The target was an integrase from Bradyrhizobium, or possibly one domain of it.

Target sequence: MNPKSKLYQPDHWRSRAEATRKKAEGLAYGKPRDRLLNVAIEYDKLARRAQEWQTRRSEDETWSEREL

Starting nanobody, numbered sequentially along the chain: EVQLQASGGGFVQPGGSLRLSCAASGYISDIAAIGWFRQAPGKEREFVSAITSIPGGMTYYADSVKGRFTISRDNSKNTVYLQMNSLRAEDTATYYCAPGDLETILVWGGEPDYWGQGTQVTVSS

All structures and changes in binding described here were predicted by computation, and none was observed experimentally.

The first design combined Trp108→Arg and Gly110→Asn in the binder's CDR3. Trp108 had packed against target Leu36, whereas Gly110 had no steady contact. The variant was predicted to be a weaker binder than the starting sequence, which remained the working design. It could not be placed confidently on the target. A charged side chain may suit Leu36 less well than an aromatic ring, although the two mutations were not separated.

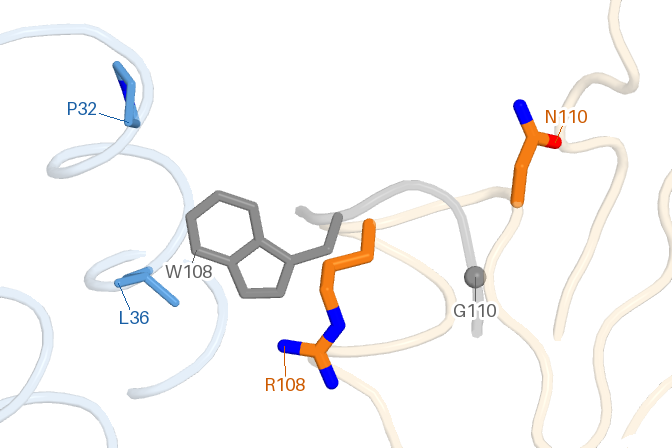
Trp108→Arg and Gly110→Asn with target Pro32 and Leu36; in all close-ups, old side chains are gray, new ones orange and target residues blue. Here and below, any dashes link polar atoms that lie close in one sampled model; the text goes by what most predictions agree on, which may be fewer bonds.

Asp30→Phe altered a CDR1 residue that had grazed target Ser5 and Leu7. The predicted advantage in binding lay with the working design. No reliable pose emerged, and the faint original contacts did not explain the loss.

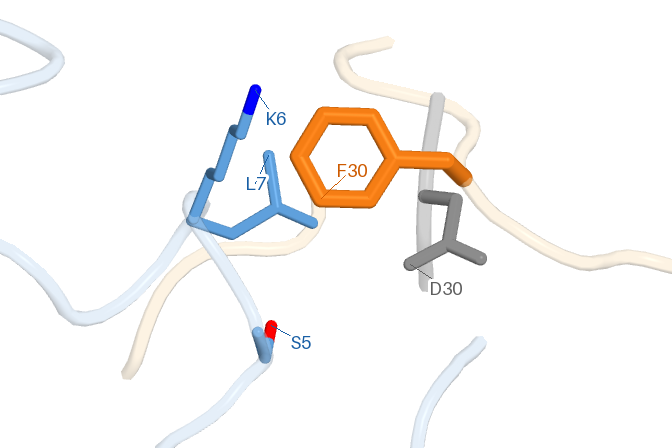
Asp30→Phe with target Ser5, Lys6 and Leu7.

Leu102→Tyr and Glu103→Lys were made together in CDR3. Leu102 had rested on target Tyr43. Glu103 had packed on target Lys23 and Leu36, with a salt bridge to Lys23 and a backbone hydrogen bond to Tyr43. Against the working design, the variant lost heavily on predicted affinity, and its pose was uncertain. Reversing the charge near Lys23 or enlarging residue 102 could each have been responsible.

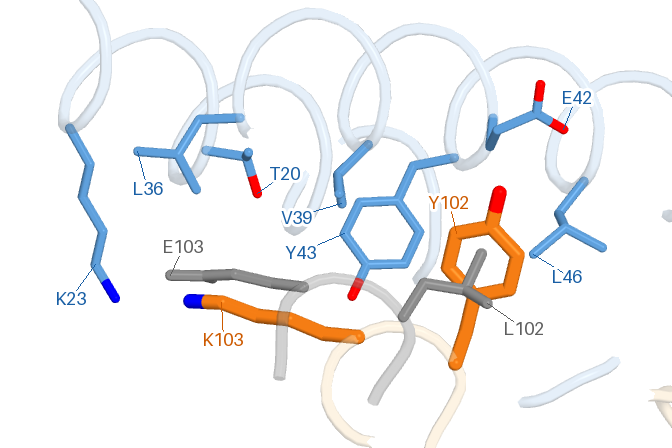
Leu102→Tyr and Glu103→Lys with target Lys23, Leu36 and Tyr43.

In CDR2, Ser53→Glu was paired with Met58→Trp. Ser53 had lightly touched target Leu7 and Tyr8, and Met58 had lain against target Lys45, Leu46 and Arg49. This variant was expected to bind less strongly than the working design. Its placement was unresolved. A rigid indole might not fit where flexible methionine did, but the added negative charge could also have contributed.

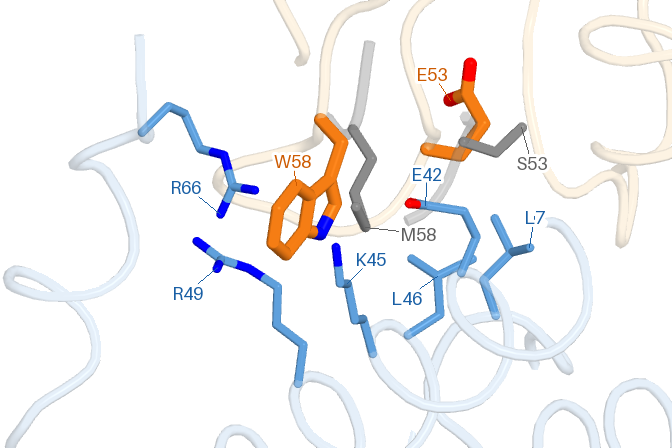
Ser53→Glu and Met58→Trp with target Leu7, Lys45, Leu46 and Arg49.

Asp101→Asn neutralized a CDR3 residue that had packed on target Arg16 and formed a salt bridge with it. The modelled association was stronger in the variant, which became the working design. Asn101 only brushed target Arg16 and Tyr43, but contacts shifted elsewhere. Binder Gly56 gained a backbone hydrogen bond to target Arg49, Leu102 packed on target Glu42, and Glu103 gained a hydrogen bond to target Tyr43. Binder Met58 lost its packing on target Arg49, as did Glu103 on target Lys23 and Leu36. The salt bridge was evidently dispensable, and removing a charge close to binder Glu103 may have let the loop settle more favorably.

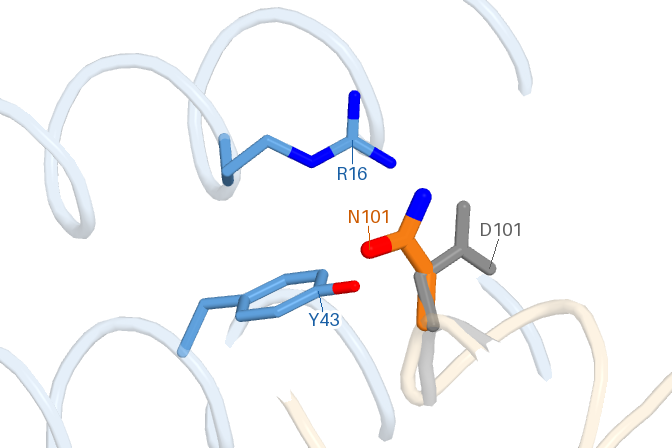
Asp101→Asn with target Arg16 and Tyr43.

The next design carried Ile31→Val in CDR1 and Ser53→Gln in CDR2. Ile31 had skimmed target Leu7, on which Ser53 by then packed. The variant was computed to be a stronger binder than the working design, and both mutations were carried forward. Val31 lightly touched target Leu7 and Trp13, while Gln53 kept the packing on Leu7. Binder Ile54 and Pro55 gained packing and a backbone hydrogen bond, respectively, with target Trp53, and Asn101 settled against target Arg16. Better seating of CDR2 was a plausible cause, though neither mutation could be credited alone.

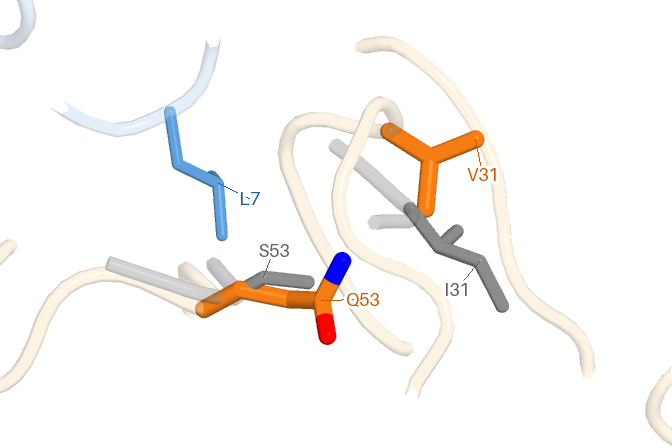
Ile31→Val and Ser53→Gln with target Leu7.

Asn101→Asp and Leu102→Glu placed two acidic residues in CDR3. Asn101 had packed on target Arg16. Leu102 had packed on target Glu42 and Tyr43, with a backbone hydrogen bond to the latter. The prediction favored the working design by a wide margin, and no confident pose was obtained. The variant undid an earlier gain and presumably also set a carboxylate against target Glu42.

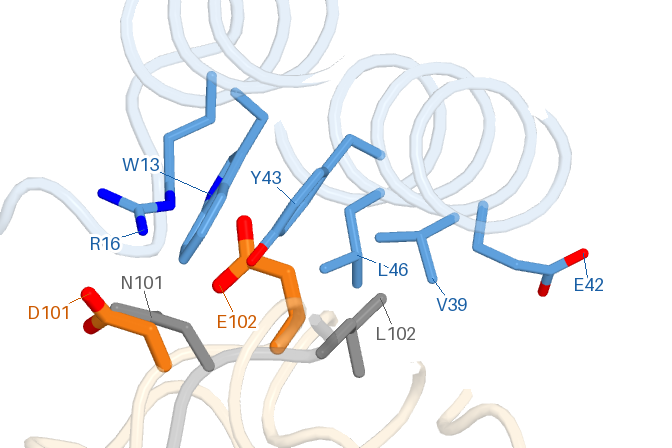
Asn101→Asp and Leu102→Glu, laid onto the earlier design's pose, with target Arg16, Glu42 and Tyr43.

Met58→Gln in CDR2 was combined with Gly110→Asn in CDR3. Met58 had spanned target Glu42, Lys45 and Leu46, while Gly110 had no consistent partner. The variant lost to the working design on computed affinity. Gln58 packed only on target Lys45, and Asn110 formed no lasting contact. Reduced nonpolar cover of target Leu46 was a possible reason.

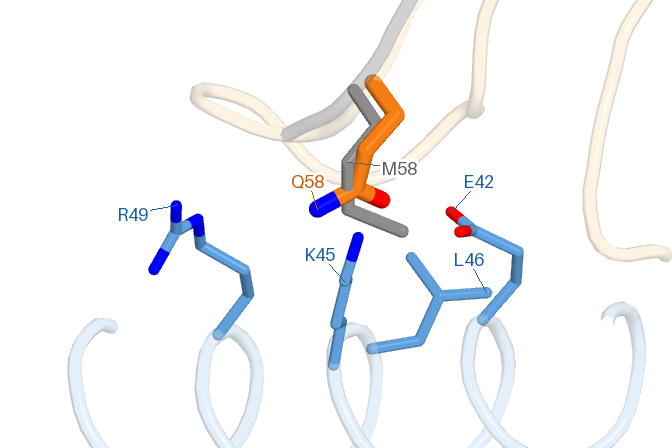
Met58→Gln with target Glu42, Lys45, Leu46 and Arg49.

Ser29→Tyr in CDR1 accompanied Leu102→Val in CDR3. Ser29 had not steadily touched the target, whereas Leu102 had sat against target Glu42 and Tyr43. The variant was predicted to bind much less strongly than the working design, and its position on the target was unclear. Valine may have been too short to fill the leucine site, although an effect of the bulky tyrosine was not excluded.

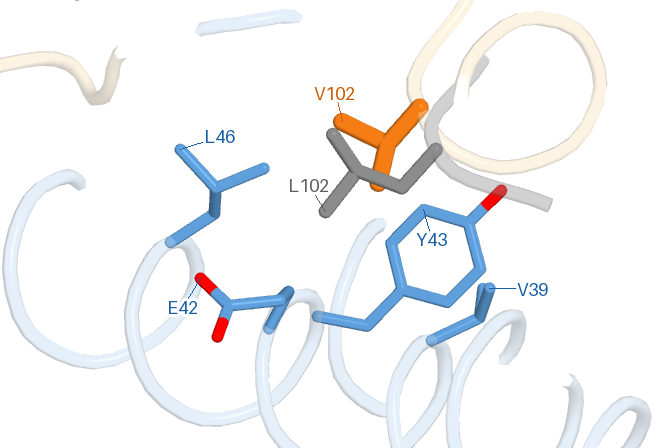
Leu102→Val with target Val39, Glu42, Tyr43 and Leu46.

Thr52→Ile changed a CDR2 residue that had packed on target Leu46. The modelled association was far weaker than in the working design. Ile52 still touched Leu46, and CDR3 gained packing from Leu102 to target Val39 and a salt bridge from Glu103 to target Lys23. However, binder Gln53 lost target Leu7, and Ile54 lost target Arg49 and Trp53. The extra bulk or the missing hydroxyl appeared to have unseated CDR2.

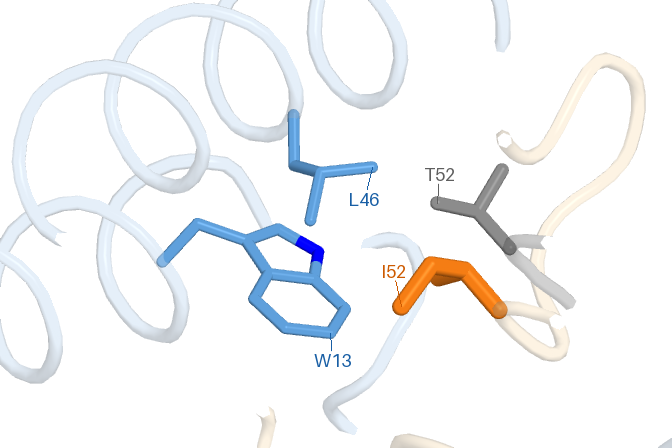
Thr52→Ile with target Trp13 and Leu46.

Tyr27→Val in CDR1 was tested with Leu102→Ile in CDR3. Tyr27 had no persistent target contact, and Leu102 had packed on target Glu42 and Tyr43. The variant was predicted to be a much weaker binder than the working design and lacked a dependable pose. Isoleucine matches leucine in size but branches nearer the backbone, so shape may have mattered here. Tyr27 might also have supported its own loop.

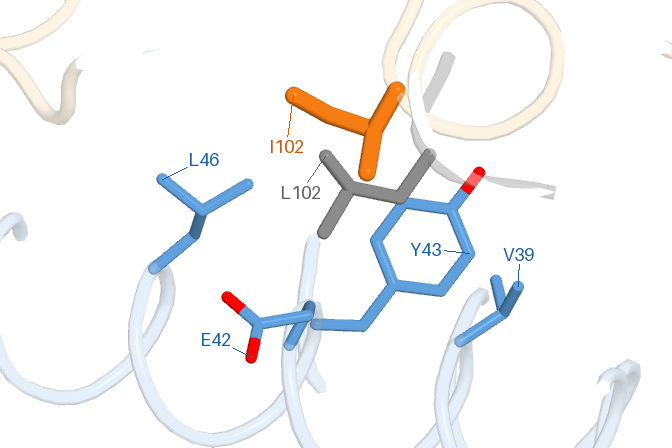
Leu102→Ile with target Val39, Glu42, Tyr43 and Leu46.

Another design joined Pro55→Ile in CDR2 to Leu102→Met in CDR3. Pro55 had packed on target Trp53 and shared a backbone hydrogen bond with it, while Leu102 had engaged target Glu42 and Tyr43. The working design held a large advantage in computed binding. The variant could not be positioned reliably. Losing proline's rigidity, leucine's branched shape or both may have disturbed the fit.

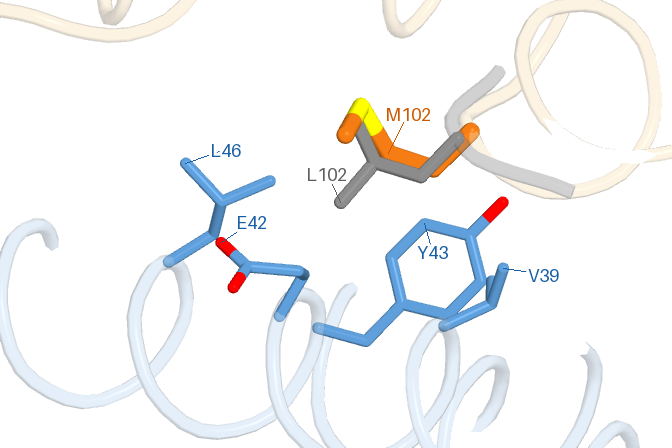
Leu102→Met with target Val39, Glu42, Tyr43 and Leu46.

Met58→Gln was then made alone, replacing the side chain that had covered target Glu42, Lys45 and Leu46. Against the working design, it lost on predicted affinity. Gln58 hydrogen-bonded to target Glu42, including its backbone, and packed on Lys45. It no longer packed on target Leu46, and binder Leu106 lost contact with target Val39. The new hydrogen bonds apparently did not repay the lost nonpolar packing in this background.

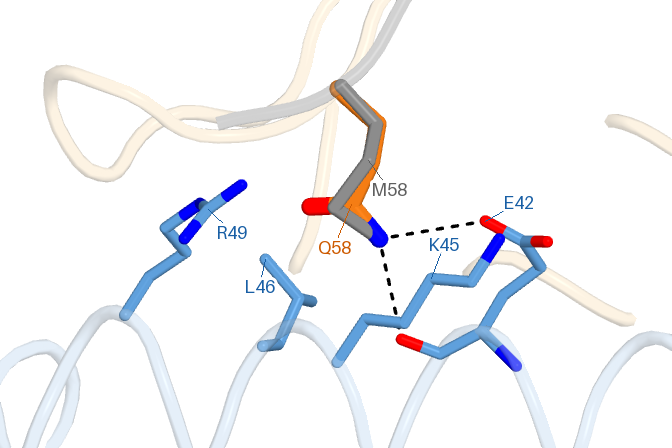
Met58→Gln with target Glu42, Lys45, Leu46 and Arg49.

Gly56→Gln in CDR2 was coupled with Glu103→Thr in CDR3. Gly56 had made a backbone hydrogen bond to target Arg49. Glu103 by this stage formed a salt bridge with target Arg16, and both packed on and hydrogen-bonded to target Tyr43. The variant was expected to bind far less strongly than the working design, and no convincing pose was found. Threonine lacks the charge and reach of glutamate, and replacing glycine may have strained the CDR2 turn.

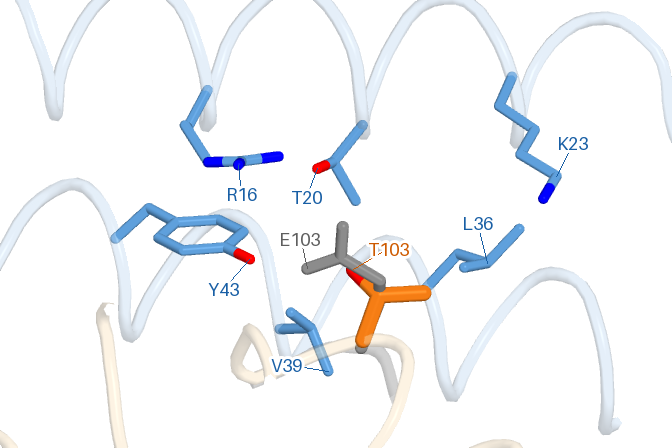
Glu103→Thr with target Arg16, Lys23 and Tyr43.

Ala32→Lys in CDR1 and Thr52→Val in CDR2 replaced residues that had packed on target Trp13 and Leu46, respectively. The computed association was weaker than in the working design. Lys32 made no steady contact, while Val52 stayed on Leu46. Binder Val31 gained packing on target Lys6 and Leu7, and Ile54 on target Leu46. However, Gln53 lost target Leu7, Ile54 lost target Ala50, and Pro55 lost its hydrogen bond to target Trp53. As with isoleucine, removing the Thr52 hydroxyl may have shifted CDR2, but a long, charged residue beside target Trp13 was also a plausible cause.

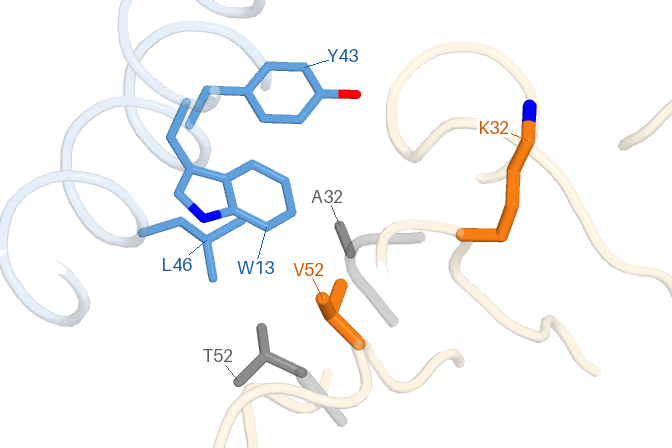
Ala32→Lys and Thr52→Val with target Trp13, Tyr43 and Leu46.

Ser29→Gly in CDR1 was combined with Asn101→Trp in CDR3. Ser29 had no regular contact, and Asn101 had rested on target Arg16. The variant was predicted to be a stronger binder than the working design and replaced it. Trp101 packed on target His12, Trp13, Arg16 and Tyr43, and binder Asp30 gained a backbone hydrogen bond to His12. The indole probably suited this largely aromatic patch. Gly29 made no steady contact itself but may have helped CDR1 move, so the gain could not be assigned to tryptophan alone.

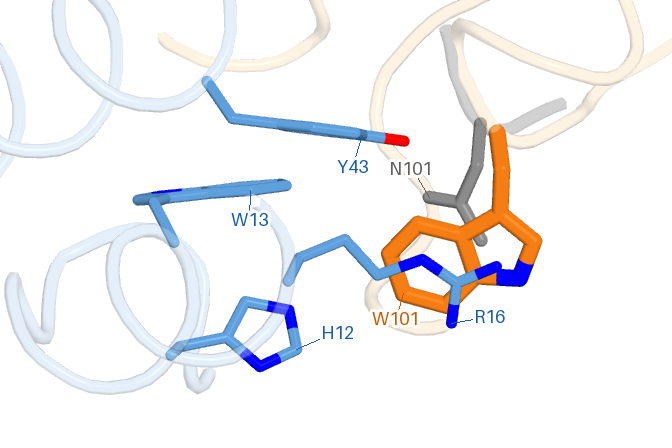
Asn101→Trp with target His12, Trp13, Arg16 and Tyr43.

Met58→Gln and Gly110→Asn were applied to this new background. Met58 had again packed on target Glu42, Lys45 and Leu46, and Gly110 had no stable partner. The comparison of predicted binding was roughly a tie, and the working design was kept. Gln58 hydrogen-bonded to target Glu42 and packed on both Lys45 and Leu46, while Asn110 still had no steady contact. Retention of the Leu46 contact may explain why glutamine was tolerated this time.

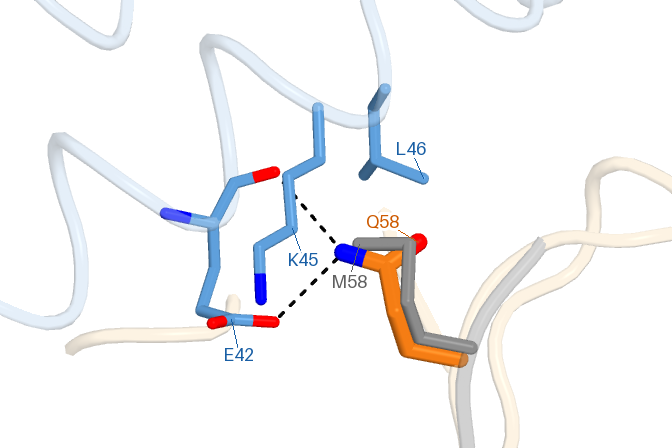
Met58→Gln with target Glu42, Lys45 and Leu46.

The best design overall carried Ser29→Gly, Ile31→Val, Ser53→Gln and Asp101→Trp, the last by way of asparagine. It was predicted to bind far better than the starting nanobody, and its interface was modelled with confidence.

Final sequence: EVQLQASGGGFVQPGGSLRLSCAASGYIGDVAAIGWFRQAPGKEREFVSAITQIPGGMTYYADSVKGRFTISRDNSKNTVYLQMNSLRAEDTATYYCAPGWLETILVWGGEPDYWGQGTQVTVSS

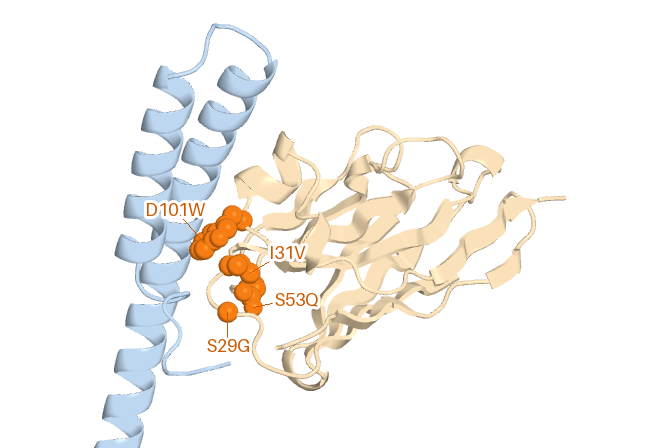
The whole final complex, with the target pale blue, the binder pale orange and side chains that differ from the start as orange spheres.

In CDR3, the predictions favored a large, neutral aromatic at position 101 against target His12, Trp13, Arg16 and Tyr43. They also favored Leu102 against target Glu42 and Tyr43, and an acidic Glu103 reaching target Arg16 and Tyr43. Every design that changed Leu102 or Glu103 fared far worse, although each carried a second mutation. Binder Val107 and Trp108 extended the interface to target Arg35 and Leu36.

In CDR2, the preferred arrangement placed a small, polar Thr52 on target Leu46, Gln53 on target Leu7, and nonpolar Ile54 and Pro55 against target Tyr8 and Trp53. The Gly56 backbone bonded to target Arg49, and a flexible residue at 58, most consistently methionine, covered target Leu46. Framework Tyr60 hydrogen-bonded to target Glu42. In CDR1, Tyr27 and Asp30 hydrogen-bonded to target Ser5, and a small Ala32 lay against target Trp13. The predictions argued against aspartate at 101, phenylalanine at 30 and isoleucine at 52, and more tentatively against introducing charges at binder positions 32, 53, 102 and 108.